# Fitting a nanobody to N(4)-acetylcytidine amidohydrolase

This site on N(4)-acetylcytidine amidohydrolase from Vibrio atlanticus mixes oily side chains with acidic and basic ones. A binder must cover the nonpolar surface without stranding charges away from water. All structures and binding effects described here are computed predictions, not experimental measurements.

Target sequence: MTAPTTMTFFERFETDILSGKKTITIRDESERNYQPGSVVEVSTLEQGRVFCNLKIISVEPILFYDLGEFHAQQENMTLDVLKDVIQDIYPGISQLYVVSYELV

Starting nanobody: DVQLVESGGGLVQPGGSLRLSCVASGFKFSISEMGWVRQAPGKGLEWVSDIDLNGGTYYADSVKGRFAISRDNAKNTLYLQMNRLKPEDTAVYYCARHSFLGSKNRAEAFEIAGQGTQVTVSS

This is the structural model for those sequences.
């Protein structure tokens, strides 16, 4: 499979991405194949509206246990809430991926 | 198991109002991003509105200014106030929990578990 050329985000993240506040997204293994150095076209999940392009900087594995305050800040929640939400929706998930990017 | 029970639909004339409710159980409602999606006969799912855990609200262009989403975490209940209803709003309305991690498609992103509630706007 080739590296993805598109990426979707919930609309609630659009403002933070465009302002530079949100520079990572946390994904599961189904989205681990973004290629560092590539540019992806970004759209909202809800309506499919393209709103920017991002250059992928890195894709780093992270254990659920190792999620920290930076990741929680990036998701606009406390660390305890971030961990609760992930386990409530994805019971038993242990391996996640931090996709880092910059606006282009 | 996630359970979502929608209610409040009905038959109304154009220009009318309805308030939909969704009672949630089987998950931590207060920390979940919740929303409404709808399906008109013969069409795919259409996103209507979201509310995040911090109270931020988001609307599809087709309903902006007419619909208002809200939540009551003490009652595990999501609401959709629908005003100035149009025939184009006719659909089954489902409440949904957002998946937290990003997804490539709407079916994986919106967890629907209820039967929905029918809204019919007709003269």
């Amino acid at each position: 499979m080739t590296a993805p050329t598109t990426m979707t985000f919930f609309e609630r993240f659009e403002t933070d991405i465009l302002s530079g506040k949100k520079t990572i997204t946390i994904r599961d293994e189904s989205e681990r194949n973004y290629q560092p150095g590539s540019v992806v076209e970004v759209s909202t999940l809800e309506q499919g509206r393209v709103f920017c392009n991002l250059k992928i900087i890195s894709v780093e594995p992270i254990l659920f246990y190792d999620l920290g305050e930076f990741h929680a800040q990036q998701e606009n929640m406390t660390l305890d809430v971030l961990k609760d939400v992930i386990q409530d929706i994805y019971p038993g998930i242990s391996q996640l991926y931090v996709v880092s990017y910059e606006l282009v | 198991d996630v359970q979502l029970v929608e209610s409040g639909g009905g038959l109304v004339q154009p220009g009318g109002s309805l308030r939909l409710s969704c009672v949630a159980s089987g998950f931590k409602f207060s920390i979940s991003e919740m929303g409404w999606v709808r399906q008109a006969p013969g069409k795919g799912l259409e996103w209507v509105s979201d509310i995040d855990l911090n109270g931020g609200t988001y609307y599809a262009d087709s309903v902006k200014g007419r619909f208002a989403i809200s939540r009551d975490n003490a009652k595990n209940t999501l609401y959709l106030q629908m005003n100035r209803l149009k025939p184009e709003d006719t659909a089954v309305y489902y409440c949904a929990r957002h998946s937290f991690l990003g997804s490539k498609n709407r079916a994986e992103a919106f967890e629907i578990a209820g039967q929905g509630t029918q809204v019919t706007v007709s003269s």

Numbering runs sequentially along each chain, without an antibody scheme. Target residues are labelled as such; all others belong to the nanobody, whose binding loops are CDR1 to CDR3. Each trial modifies the current lead, initially the starting nanobody, and is judged against it.

## Trial 1

Q: What does F100→Y do in CDR3?

A: Computed binding holds about level, so the current lead stays. Either ring lies against target E75, M77, L82, V85 and I86. Tyrosine adds a hydrogen bond to target E75 but loses a backbone bond to target Y90, perhaps an even trade.

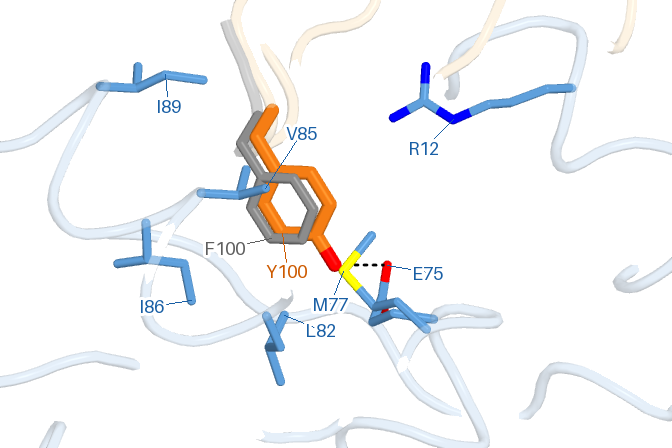
F100→Y near target E75, M77 and V85, with the old side chain gray, the new orange and target residues blue. Only one of the repeated predictions is pictured each time, with dashes for its possible hydrogen bonds; the discussion ignores those that don't recur across predictions.

## Trial 2

Q: What if E33→Y accompanies F100→Y?

A: The pair is expected to hurt and is dropped. Y33 still touches target R12 but cannot replace glutamate's salt bridge. Since F100→Y alone is neutral, the lost charge pair is the likely cost.

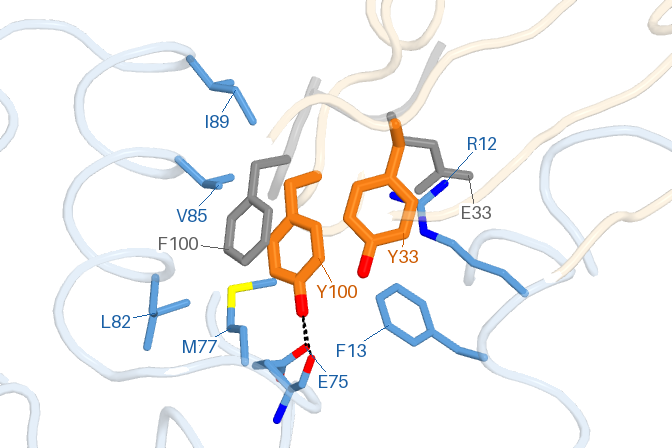
E33→Y and F100→Y with target R12, F13 and E75.

## Trial 3

Q: How do S32→H, D50→R and S103→Y fare?

A: Computed binding goes down. H32 and Y103 gain hydrogen bonds to target D88 and Y90, respectively. R50 turns repulsion from target E46 into a salt bridge, but crowds positive target R12, which may outweigh those gains.

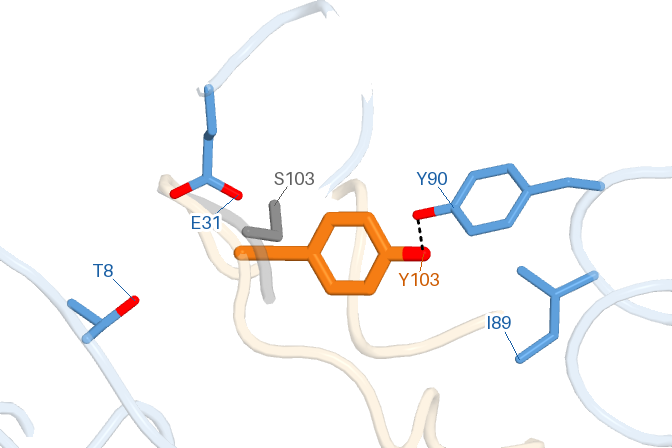
S103→Y with target T8, E31 and Y90.

## Trial 4

Q: What follows from I31→R in CDR1?

A: This swap is expected to hurt. Isoleucine covers V81, D84 and V85 on a target helix. Arginine forms salt bridges with target D80 and D84 but leaves both valines, suggesting that nonpolar coverage matters more here.

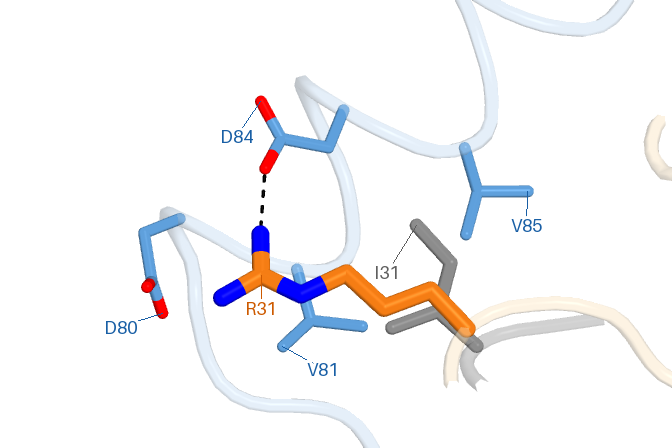
I31→R with target D80, V81, D84 and V85.

## Trial 5

Q: What about K104→A, N105→D and E108→S in CDR3?

A: Together they send computed binding down. These positions have little or no contact with the target before or after, so their contacts do not explain the decline.

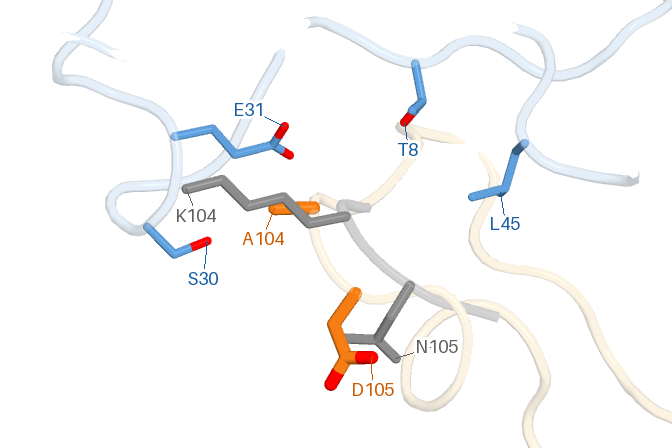
K104→A and N105→D with target T8, E31 and L45.

## Trial 6

Q: How do L101→I and G102→Q compare with the current lead?

A: Computed binding hardly moves, and neither is kept. I101 retains target Y90 while trading target I26 for R27 and D28. Q102 reaches target F9, F10 and R27, but neighboring S103 loses its backbone bond to target T8.

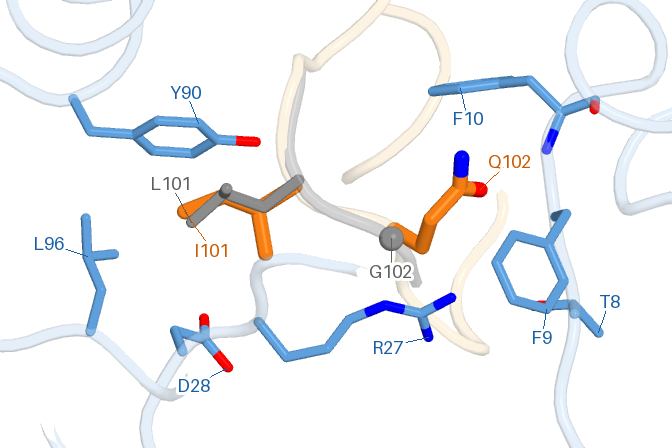
L101→I and G102→Q with target F10, R27 and Y90.

## Trial 7

Q: What happens with F100→I?

A: Little change is expected, and phenylalanine stays. The smaller isoleucine still meets target M77, V85 and I86, though no longer E75 or L82. Nonpolar bulk seems sufficient here without an aromatic ring.

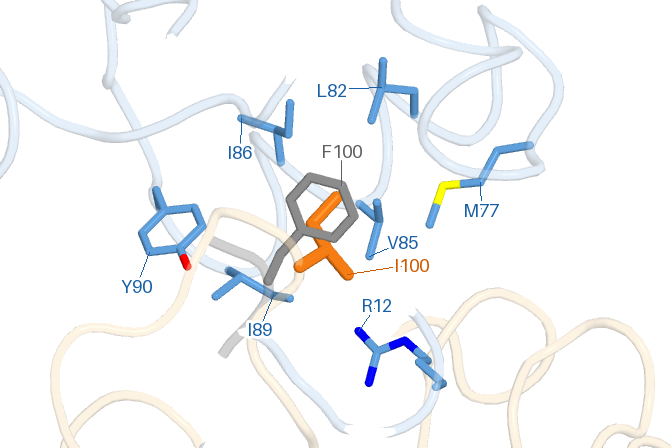
F100→I with target M77, V85 and I86.

## Trial 8

Q: What is the effect of S103→G?

A: Computed binding is about the same, so serine remains. Glycine also bonds to target T8 through its backbone, which suggests that the serine hydroxyl contributes little.

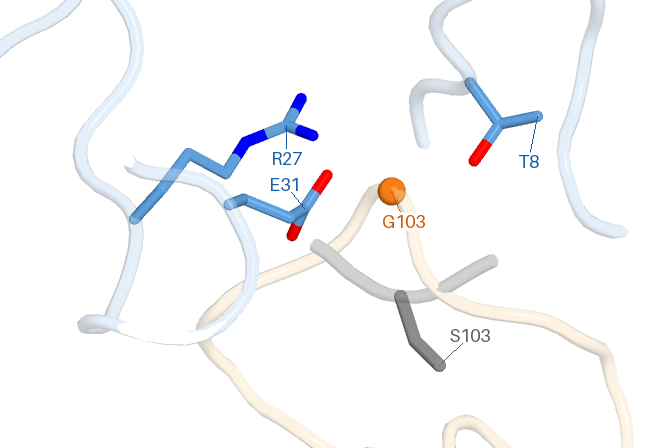
S103→G with target T8, R27 and E31.

## Trial 9

Q: Where do H98→L, F100→M and L101→I take the design?

A: They leave computed binding level and are set aside. L98 rests on target F10 as histidine does, M100 retains target M77 and V85, and I101 retains target I26 and Y90. Similar nonpolar coverage may explain the tie.

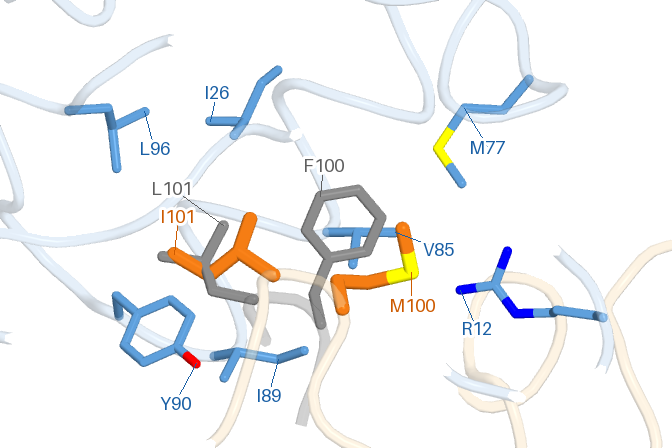
F100→M and L101→I with target I26, M77, V85 and Y90.

## Trial 10

Q: What comes of Y58→F, L101→F and K104→S?

A: Computed binding goes up, and all three enter the current lead. Where leucine meets target I26 and Y90, the broader F101 ring also reaches target R27, D28, I93 and L96. F58 adds target E11 alongside R12, and S104 settles against target T8. The fuller fit at 101 is a plausible cause, but no swap is isolated.

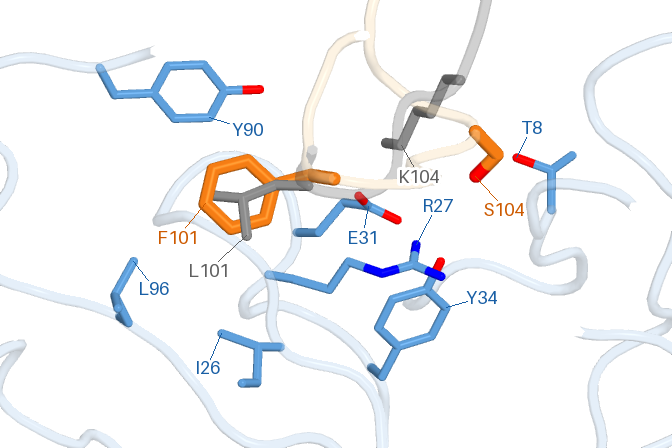
L101→F and K104→S with target T8, I26, Y90 and L96.

## Trial 11

Q: How does the design respond to K28→N and G102→L?

A: Computed binding goes down sharply. K28 lies against target D88 and bonds to it through the backbone, whereas asparagine only grazes it. L102 touches target Y90 but loses glycine's backbone bond to target R27. Either swap could be responsible.

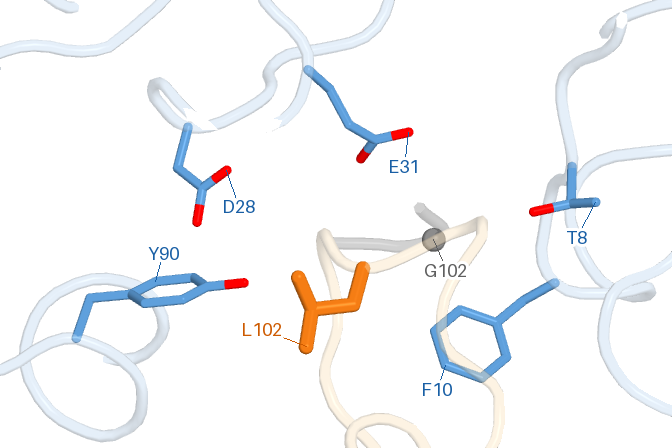
G102→L with target T8, F10 and Y90.

## Trial 12

Q: What do D52→Y, L53→Y and S103→K change?

A: No clear shift is expected, so the current lead stands. Y52 meets target R12, Y53 covers target M77 and V81, and K103 pairs with target D28. However, E33 loses its salt bridge to target R12, possibly cancelling the gains.

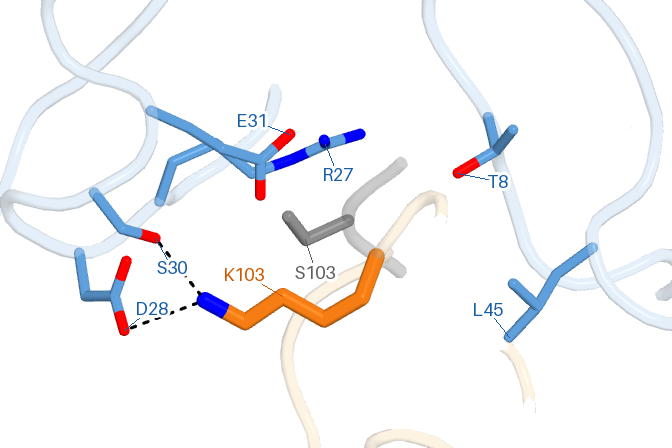
S103→K with target T8, D28 and S30.

## Trial 13

Q: What does S104→A do alone?

A: It is expected to help and joins the current lead. Serine leans on target T8, while alanine makes a backbone hydrogen bond to it. Removing the hydroxyl may let CDR3 sit more comfortably beside this target strand.

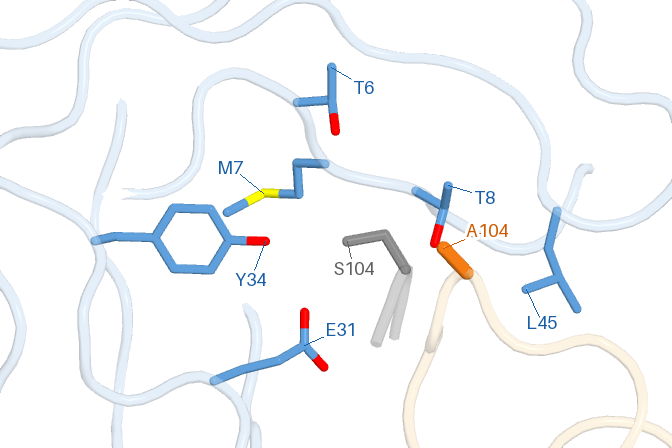
S104→A with target T8, E31 and L45.

## Trial 14

Q: What results from L53→I, A104→S and A109→Y?

A: Computed binding stays roughly flat, and none is adopted. I53 keeps contact with target M77, S104 gives up the backbone bond to target T8, and Y109 extends from target L45 to E46. Gain and loss may balance.

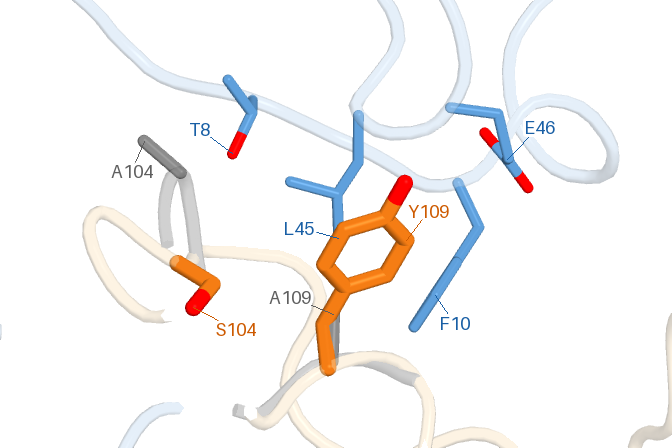
A109→Y and A104→S with target T8, L45 and E46.

## Trial 15

Q: How do G102→P and A107→E play out in CDR3?

A: Computed binding goes up, and both are carried forward. Proline exchanges glycine's backbone bond to target T8 for close contact with target T8, F9, F10 and R27, and its ring may also stiffen the loop. Position 107 makes no lasting target contact either way.

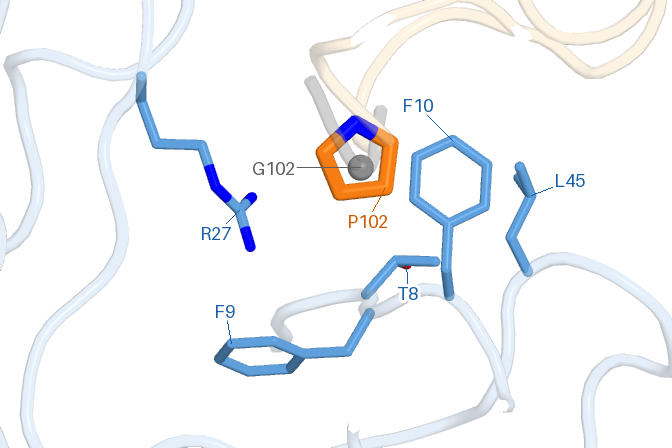
G102→P with target T8, F9, F10 and R27.

## Trial 16

Q: What about K28→Y with P102→E?

A: They are expected to hurt badly. Y28 forfeits lysine's salt bridge to target D84 and most contact with target D88. E102 pairs with target K22, but abandons proline's packing and approaches negative target E75. Both swaps may contribute.

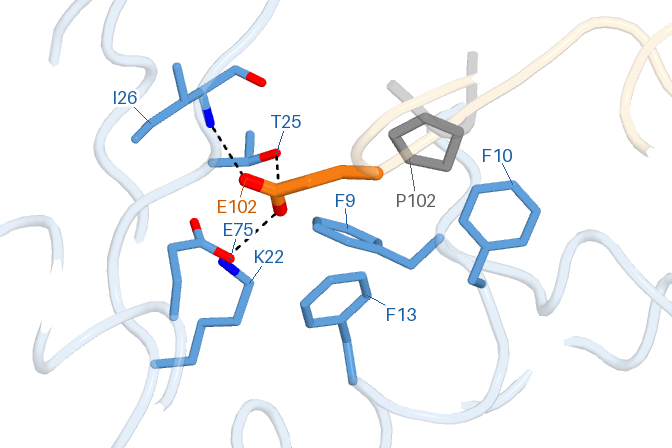
P102→E with target F10, K22, T25 and E75.

## Trial 17

Q: How do F27→P, K28→H and D50→Y fare?

A: Computed binding goes down, although Y50 hydrogen-bonds to target R12. H28 loses the salt bridge to target D84, and I31 comes away from target V81, D84 and V85. Losing lysine, or reshaping CDR1 with proline, may loosen the loop from this helix.

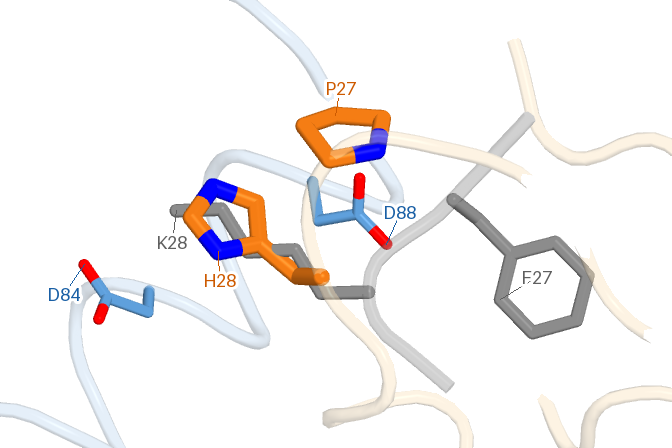
K28→H and F27→P with target D84 and D88.

## Trial 18

Q: What happens with P102→G alone?

A: The reversal is expected to hurt, so proline stays. Glycine makes backbone bonds to target T8 and R27 but loses the ring's packing, including on target F9 and F10. With E107 unchanged, this isolates a predicted benefit of proline.

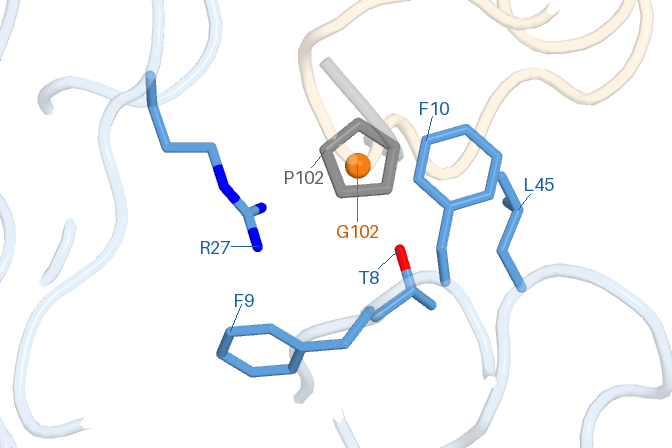
P102→G with target T8, F9, F10 and R27.

## What this target wants

The best design comes from trial 15 and carries Y58→F, L101→F, G102→P, K104→A and A107→E. Its computed binding is far better than the starting nanobody's, and its interface is predicted with confidence.

Final sequence: DVQLVESGGGLVQPGGSLRLSCVASGFKFSISEMGWVRQAPGKGLEWVSDIDLNGGTFYADSVKGRFAISRDNAKNTLYLQMNRLKPEDTAVYYCARHSFFPSANREEAFEIAGQGTQVTVSS

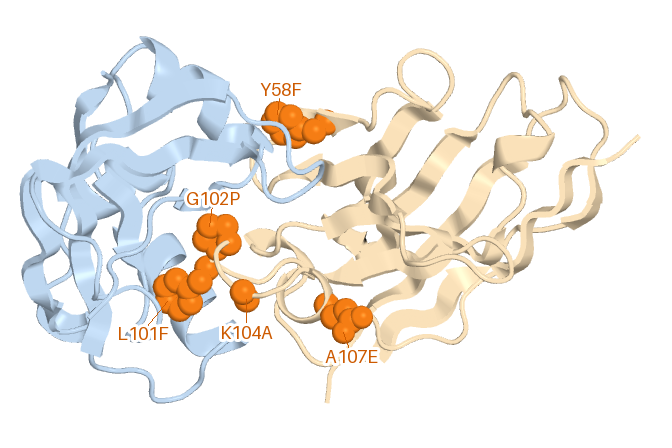
The final complex, with the target pale blue, the nanobody pale orange and side chains that differ from the start as orange spheres.

The predictions favor a nonpolar CDR3 center: a sizeable, largely hydrophobic residue at 100 against target V85 and its neighbors, phenylalanine at 101 among target I26, Y90 and L96, and proline at 102 against target F9 and F10. Alanine is preferred to serine at 104, while 103 needs no side chain.

Around that center, they favor nonpolar I31 on the target helix and complementary charges: K28 with target D84, E33 with target R12, and the unvaried R97 with target D88.

They argue against arginine at 31, tyrosine at 33 and glycine at 102. Every trial replacing K28 or D50 also lowers computed binding, though always alongside other swaps. Extra hydrogen bonds or salt bridges are not expected to help reliably when they displace existing packing or bring like charges together.